# Side-chain swaps in a minibinder against a Tsukamurella PE domain-containing protein

The target is a PE domain-containing protein from Tsukamurella.

Target sequence: MSDSRLSMAPQEVRDVARGIERIVEDLRGAQERFAAHAEPAATGRDEVSTAVARTTSEIGVAQRALGETAVTDLRVLGEALTRHADTVQRQDSDLADTVRLEI

Starting minibinder: MNFVQRFALNTVENLLKKIGKLQIEKSDDKEAKEAYKKALKAVEKAKKDPKYIKEAAEELLKLPNKPPFGPTHFIFKKLAPLLKMIANL

The two are predicted to dock like this:
């Protein structure tokens, strides 16, 4: 018996979009927690303390940029998949209405 | 290749390239660089032939989970199962 989902299934596409939205929310939470610790001030003036603070700050800036990039790109993906599912579902509804009116 | 597969693979590829510029190119961690290159190559291959989408998902799971790469690993660890679902669409 053929899989009932072989044709495009809007609900499966929505499930993927929801999965992506959850990843975005998890990243936002991590990014907020990360921002609170991302740029520590140097705790002393010696070369070792300054180097540690500078290295920690550079890692924090890179991780913030990575998080913002991922949130942006994943939101675009999730929205595109939701729009695709909506389009297919509307096309199916429109076809059903057209057939009914012509009968 | 359907729209969902194409858009998802493009997004993953773009994320990998952006992460490469932000993090991997500056690293002296050879293991991370090699895993990243393999993952990007697998995604590029899957864009040409969707039967390789599951292979690309497996390479994403192999990205290093160690500082400073934990956030990168988390992103792709979550995306890999979604790619496997998309491979079946």
């Amino acid at each position: 018996m053929s899989d009932s989902r072989l044709s495009m299934a809007p609900q499966e596409v929505r499930d993927v979009a929801r999965g992506i939205e959850r990843i975005v929310e998890d990243l936002r939470g991590a990014q907020e927690r990360f921002a609170a610790h991302a740029e520590p001030a140097a705790t002393g003036r010696d070369e070792v303390s300054t180097a540690v603070a500078r290295t920690t700050s550079e890692i924090g800036v890179a991780q913030r940029a990575l998080g913002e990039t991922a949130v942006t790109d994943l939101r675009v993906l999730g929205e595109a998949l939701t729009r695709h599912a909506d389009t297919v579902q509307r096309q199916d509804s429109d076809l059903a209405d057209t057939v009914r009116l012509e009968i | 290749m359907n729209f969902v597969q194409r858009f998802a693979l493009n997004t993953v590829e773009n994320l990998l390239k952006k992460i490469g510029k932000l993090q991997i190119e500056k690293s002296d961690d050879k293991e991370a660089k090699e895993a990243y290159k393999k993952a990007l190559k697998a995604v590029e291959k899957a864009k040409k032939d969707p039967k390789y989408i599951k292979e690309a998902a497996e390479e994403l799971l192999k990205l290093p989970n160690k500082p400073p790469f934990g956030p990168t690993h988390f992103i792709f660890k979550k995306l890999a199962p979604l790619l496997k679902m998309i491979a079946n669409l």

Every structure here is computed, and every verdict on binding is drawn from those models rather than measured.

## Leu79Phe

Is the Leu79Phe mutant worth pursuing for binding?

Prediction: No, it is expected to bind worse than the starting design. Leu79, on the binder's fourth helix, rests against target Ile23 and Leu74. With phenylalanine there, the binder cannot be placed reliably, so its new contacts are unknown. A rigid aromatic ring may be too bulky for a space that suits leucine. The starting sequence remains the working design.

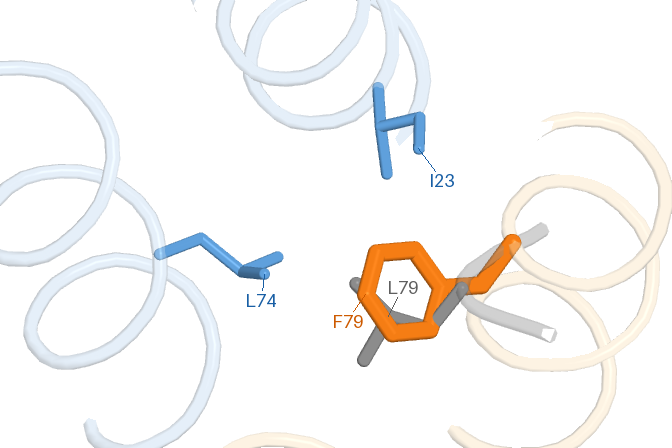
Leu79Phe, with the old side chain in gray, the new one in orange, and target Ile23 and Leu74 in blue. In every panel, a dashed line is a polar contact in that particular model; the text follows the consensus of the predictions, so the two can differ.

## Leu15Arg

What verdict would you give Leu15Arg for binding the target?

Prediction: Unfavourable; modelled binding goes down. Leu15, on the binder's first helix, nestles among target Thr69, Ala70, Asp73 and Leu74. The arginine mutant yields no trustworthy bound arrangement. Despite the nearby aspartate, burying a long, charged side chain in this largely nonpolar patch probably costs too much. Leucine stays.

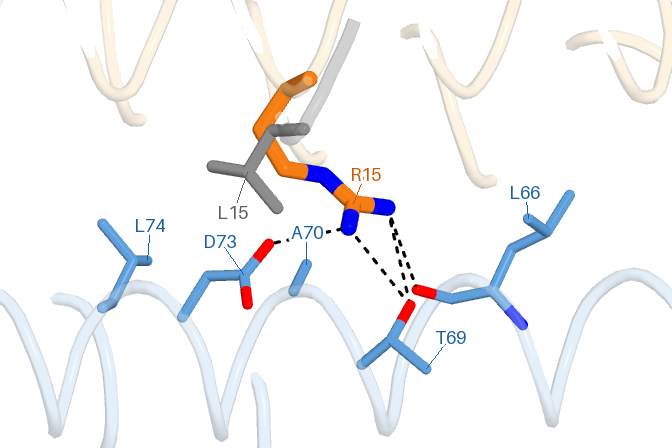
Leu15Arg beside target Leu66, Thr69, Ala70, Asp73 and Leu74.

## Lys47Arg

We need a binder at least as good as the working design. Does Lys47Arg clear that bar?

Prediction: Yes, it roughly matches it in computed binding. Neither residue at this site on the binder's second helix keeps contact with the target, and the positive charge is conserved. Elsewhere, binder Thr72 meets target Leu66, while binder Pro68 loses its backbone hydrogen bond to target Gln63 and binder Ile75 leaves target Ala70. The swap is not kept.

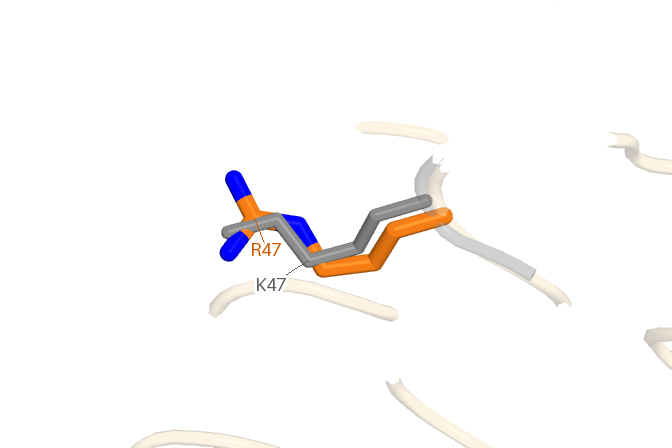
Lys47Arg, with no target residue near enough to draw.

## Phe7Glu+Lys26Pro+Glu34Lys

Is Phe7Glu+Lys26Pro+Glu34Lys worth pursuing?

Prediction: Yes, it is predicted to bind far better. On the binder's first helix, Phe7 lies against target Leu77 and Ala80, whereas glutamate only grazes target Leu77 and Leu81. Binder positions 26, in a loop, and 34, on the second helix, make no lasting target contact before or after.

The packing shifts elsewhere. Binder Val4 gains target Val16, binder Phe74 trades target Asp26 for Ala30, and binder Lys78 picks up that aspartate. Binder Leu15 and Leu79 lose target Leu74 and Ile23, respectively. Removing the ring might let the helices settle differently, but the swaps arrive together and none can take the credit alone. All three enter the working design.

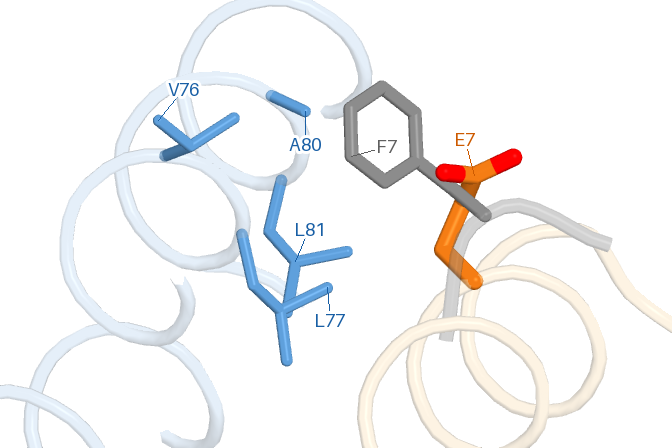
Phe7Glu beside target Val76, Leu77, Ala80 and Leu81.

## Pro71Phe

How would you judge Pro71Phe for binding the target?

Prediction: Favourable; computed binding goes up. Near the start of the binder's fourth helix, Pro71 touches target Phe34 and Gln63. Phenylalanine spreads across target Ala30, Gln31, Phe34, Leu66 and Gly67. The small alanine and glycine plausibly leave a hollow that the ring fills, burying nonpolar surface. Binder Phe74 also regains target Asp26, although the backbone hydrogen bond from binder Pro68 to target Gln63 disappears. The swap is carried forward.

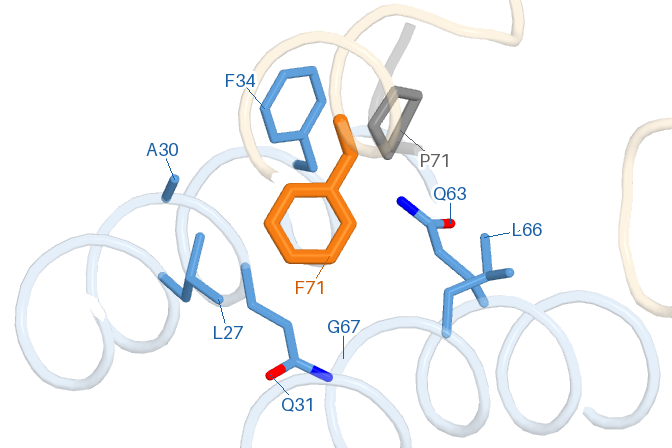
Pro71Phe among target Leu27, Ala30, Gln31, Phe34, Gln63, Leu66 and Gly67.

## Pro81Lys

Is Pro81Lys at least as good as the working design?

Prediction: Yes, and it surpasses it in predicted binding. Pro81, within the binder's fourth helix, has no stable contact with the target, while lysine lies against target Ile23, presumably using its hydrocarbon stem. Replacing proline also restores a backbone amide hydrogen, which may make the helix more regular.

Along that helix, binder Ile75, Lys78 and Met85 gain target Leu66, Leu27 and Gly19, respectively, while binder Thr72, Leu82 and Ile86 lose target Leu66, Ile23 and Val16. The benefit could come from the new contact, the repacked helix or both. Lys81 joins the working design.

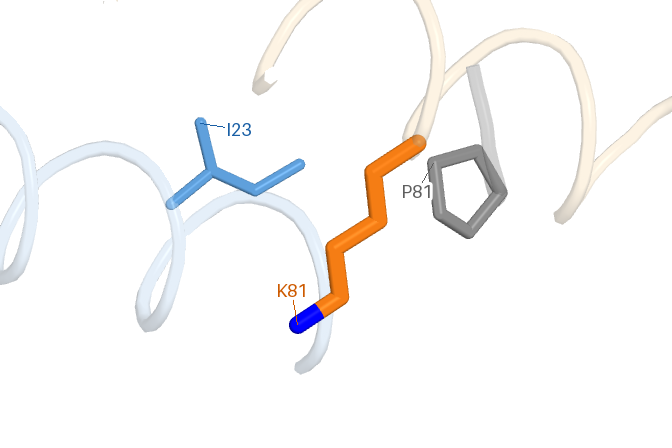
Pro81Lys beside target Ile23.

## Gly70Leu

Is Gly70Leu worth taking further?

Prediction: Not for binding, which is expected to stay about the same. Gly70, at the start of the binder's fourth helix, only brushes target Phe34, and leucine makes fuller contact with that ring. The site may be too exposed for added nonpolar bulk to pay. Glycine stays.

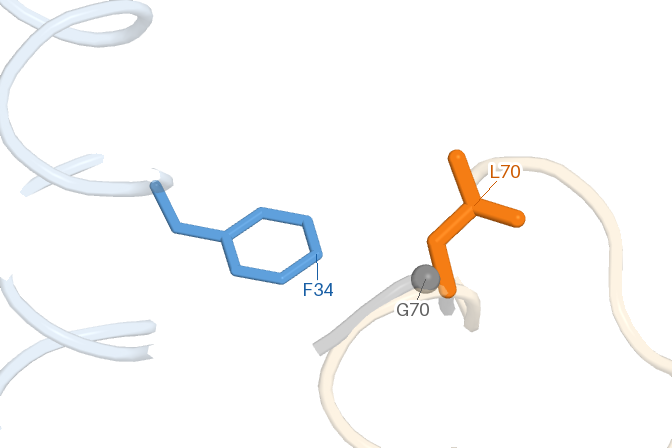
Gly70Leu beside target Phe34.

## Leu89Gln

What is your verdict on Leu89Gln?

Prediction: Neutral; modelled binding is flat. Leu89, the binder's C-terminal residue, leans on Met8 in a target loop, and glutamine lets that contact go. Packing between a chain end and a loop may be too mobile to contribute much. The working design keeps leucine.

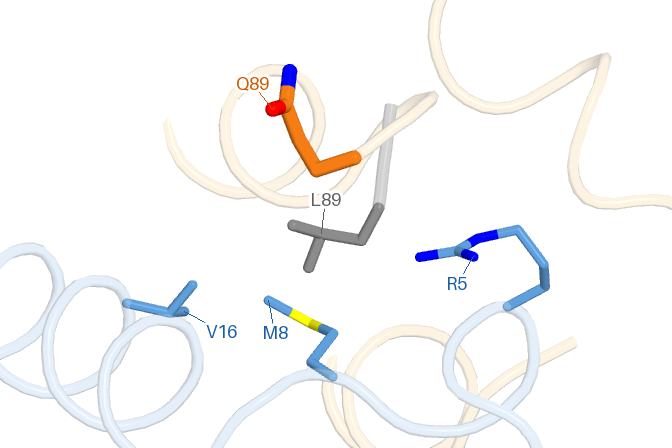
Leu89Gln near target Arg5, Met8 and Val16.

## Asn2Ser

With the working design as the bar, does Asn2Ser clear it?

Prediction: Yes, it is about level in computed binding. Asn2, in the binder's N-terminal loop, also touches target Met8, and the shorter serine holds no persistent contact. This touch too appears dispensable. The swap is not adopted.

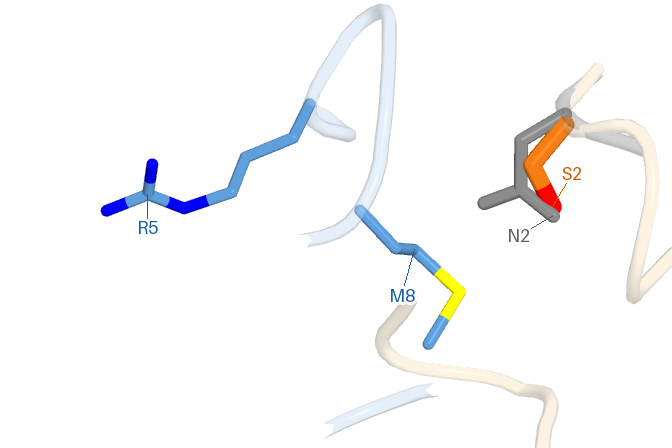
Asn2Ser near target Arg5 and Met8.

## Asn2Ser+Gly70Glu+Leu89Asn

Would you pursue Asn2Ser+Gly70Glu+Leu89Asn?

Prediction: Not for binding; it is essentially unchanged in the model. Binder Ser2 only skims target Leu6 and Met8, loosening asparagine's contact with the methionine. Binder Glu70 meets target Phe34 more fully than glycine does, and binder Asn89 retains leucine's contact with target Met8. Binder Val4 loses target Val16. These outlying sites seem to tolerate polar side chains, though opposing effects could cancel. None of the swaps is kept.

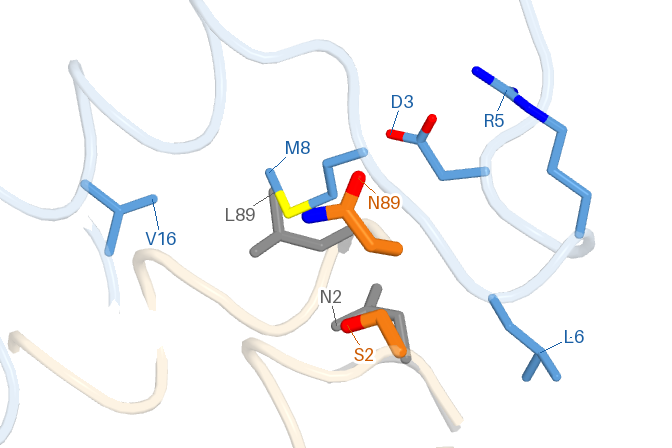
Leu89Asn and Asn2Ser near target Asp3, Arg5, Leu6, Met8 and Val16.

## Ile19Gln

What verdict does Ile19Gln earn?

Prediction: Neutral; predicted binding holds steady. At this site on the binder's first helix, both side chains lie against target Leu66. Binder Lys18 gains that leucine too, and binder Leu22 and Ile24 reach target Ala62. In exchange, binder Thr11 loses target Leu77, and binder Leu15 loses target Asp73 and Leu74. The gains may offset the losses. Isoleucine stays.

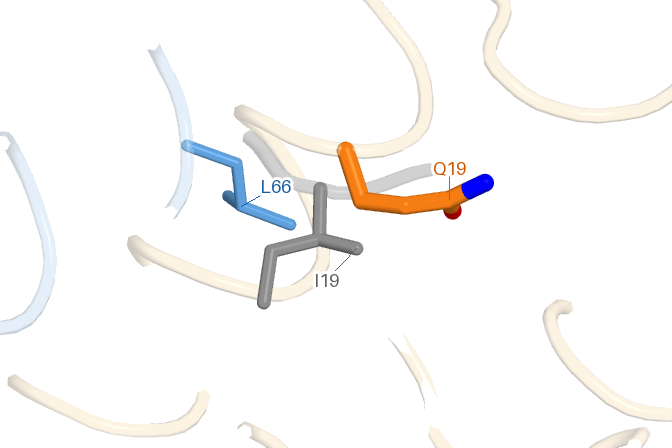
Ile19Gln beside target Leu66.

## Pro26Lys

Does Pro26Lys measure up to the working design?

Prediction: Yes, it is expected to bind about as well. This swap restores the binder's original loop residue, and neither version engages the target. Proline here therefore seems unnecessary for keeping the earlier triple mutant's gain, which points toward binder position 7, position 34 or both. The working design retains Pro26.

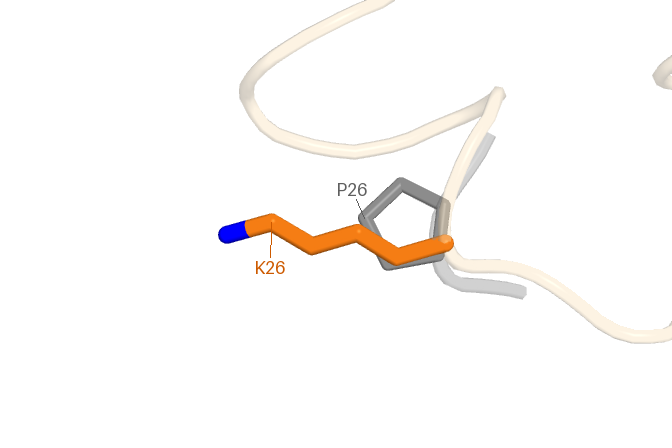
Pro26Lys, with no target residue close enough to show.

## Glu7Leu

Is there a binding reason to pursue Glu7Leu?

Prediction: No; computed binding hardly moves. Binder Glu7 just reaches target Leu77, and leucine sits more fully against it. Since a charged and a nonpolar side chain do equally well, the earlier gain is unlikely to depend on glutamate's charge. Losing the aromatic ring remains a possible cause, but neither Phe7Glu nor Glu34Lys is tested alone. Glutamate stays.

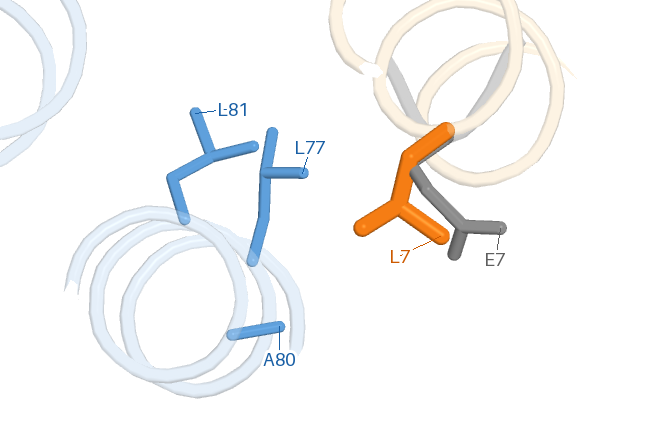
Glu7Leu beside target Leu77, Ala80 and Leu81.

## Leu40Ile

How would you rate Leu40Ile for binding the target?

Prediction: Neutral; modelled binding stays level. Neither side chain at this site on the binder's second helix has a sustained target contact, so exchanging one nonpolar isomer for the other probably leaves the binding face undisturbed. The swap is set aside.

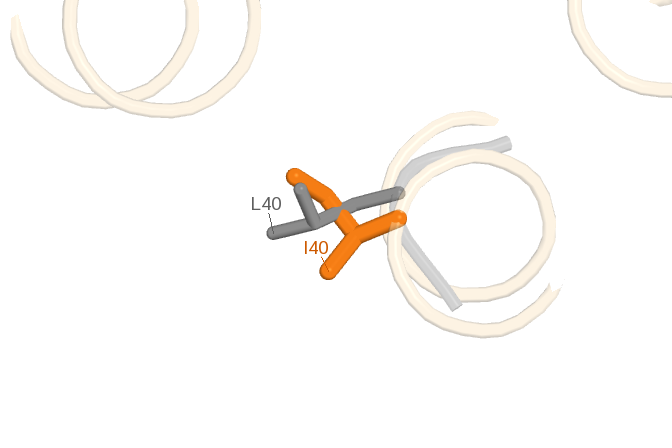
Leu40Ile, with no target residue within drawing range.

## Leu15Ile+Leu22Met+Gly70Asn

We want nothing weaker than the working design. Does Leu15Ile+Leu22Met+Gly70Asn qualify?

Prediction: Yes, its predicted binding is comparable. Binder Ile15 keeps target Ala70, Asp73 and Leu74 but gives up Thr69. Binder Met22 covers target Ala65 and Leu66 as leucine does. Binder Asn70 rests on target Phe34, which glycine scarcely reaches, while binder Phe71 loses target Leu66. Set beside Leu15Arg, this suggests that binder position 15 accepts a change of shape if it stays compact and nonpolar. None of these swaps is carried forward.

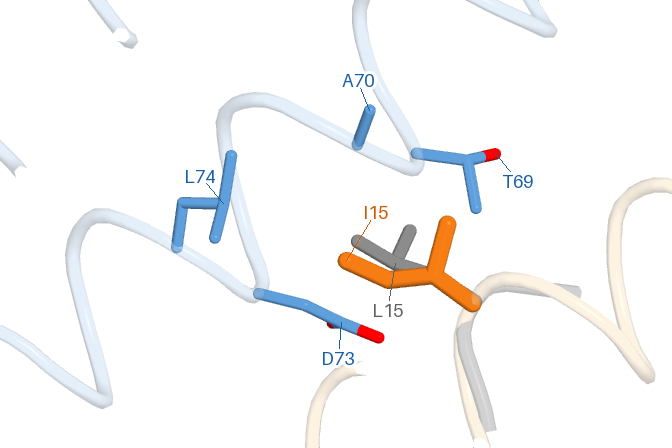
Leu15Ile among target Thr69, Ala70, Asp73 and Leu74.

## Leu22Met

Is Leu22Met worth pursuing on its own?

Prediction: Not for binding; it is expected to be much the same. Near the end of the binder's first helix, leucine and methionine both contact target Ala65 and Leu66. Either medium-sized nonpolar side chain appears to cover this patch adequately. Leucine stays.

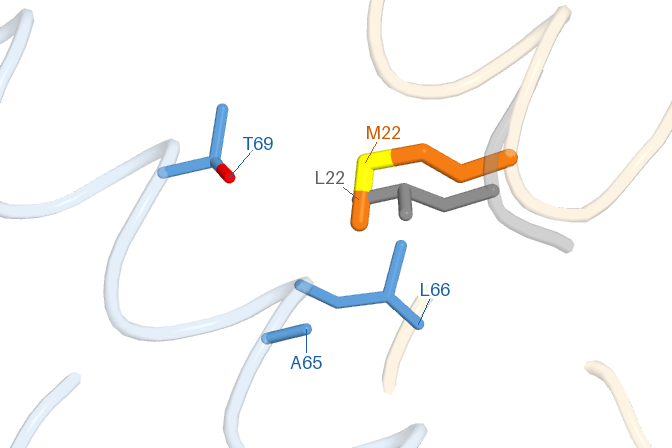
Leu22Met beside target Ala65, Leu66 and Thr69.

## What does this target want from a binder?

The best design overall carries Phe7Glu+Lys26Pro+Glu34Lys+Pro71Phe+Pro81Lys. It is predicted to bind far better than the start, and its interface is modelled with confidence.

Its sequence: MNFVQREALNTVENLLKKIGKLQIEPSDDKEAKKAYKKALKAVEKAKKDPKYIKEAAEELLKLPNKPPFGFTHFIFKKLAKLLKMIANL

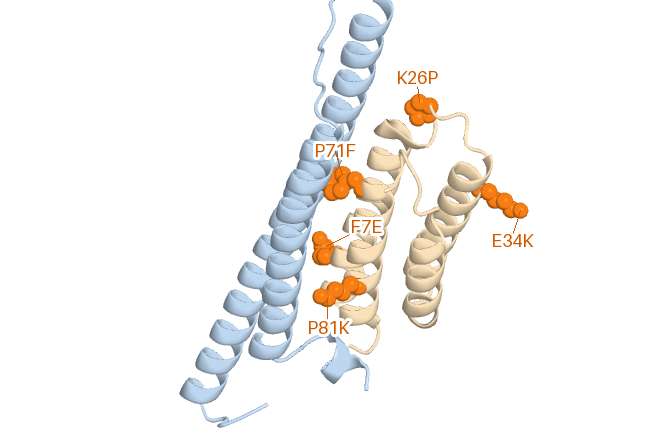
The whole final complex, with the target in pale blue, the binder in pale orange, and side chains that differ from the start as orange spheres.

The predictions favour two binder helices laid against a mostly nonpolar, helical target surface. On the first, binder Phe3 and Val4 share target Leu81, binder Leu15 sits by target Ala70 and Leu74, and binder Lys18 forms a salt bridge with target Asp73. On the fourth, binder Phe71 fills the space around target Ala30, Phe34 and Gly67, and binder Phe74 and Ile75 cover target Leu27. Binder Leu79 and Leu82 meet target Leu74 and Ile20, respectively, and binder Lys78 forms a salt bridge with target Asp26.

Among the binder side chains tried, the models prefer an aromatic ring at 71, leucine or isoleucine at 15, leucine at 79 and lysine at 81. Position 7 takes glutamate or leucine, with phenylalanine a possible liability. The swaps tried at 2, 19, 22, 70 and 89 make little difference. The predictions argue against arginine at 15, phenylalanine at 79, and proline at 71 or 81.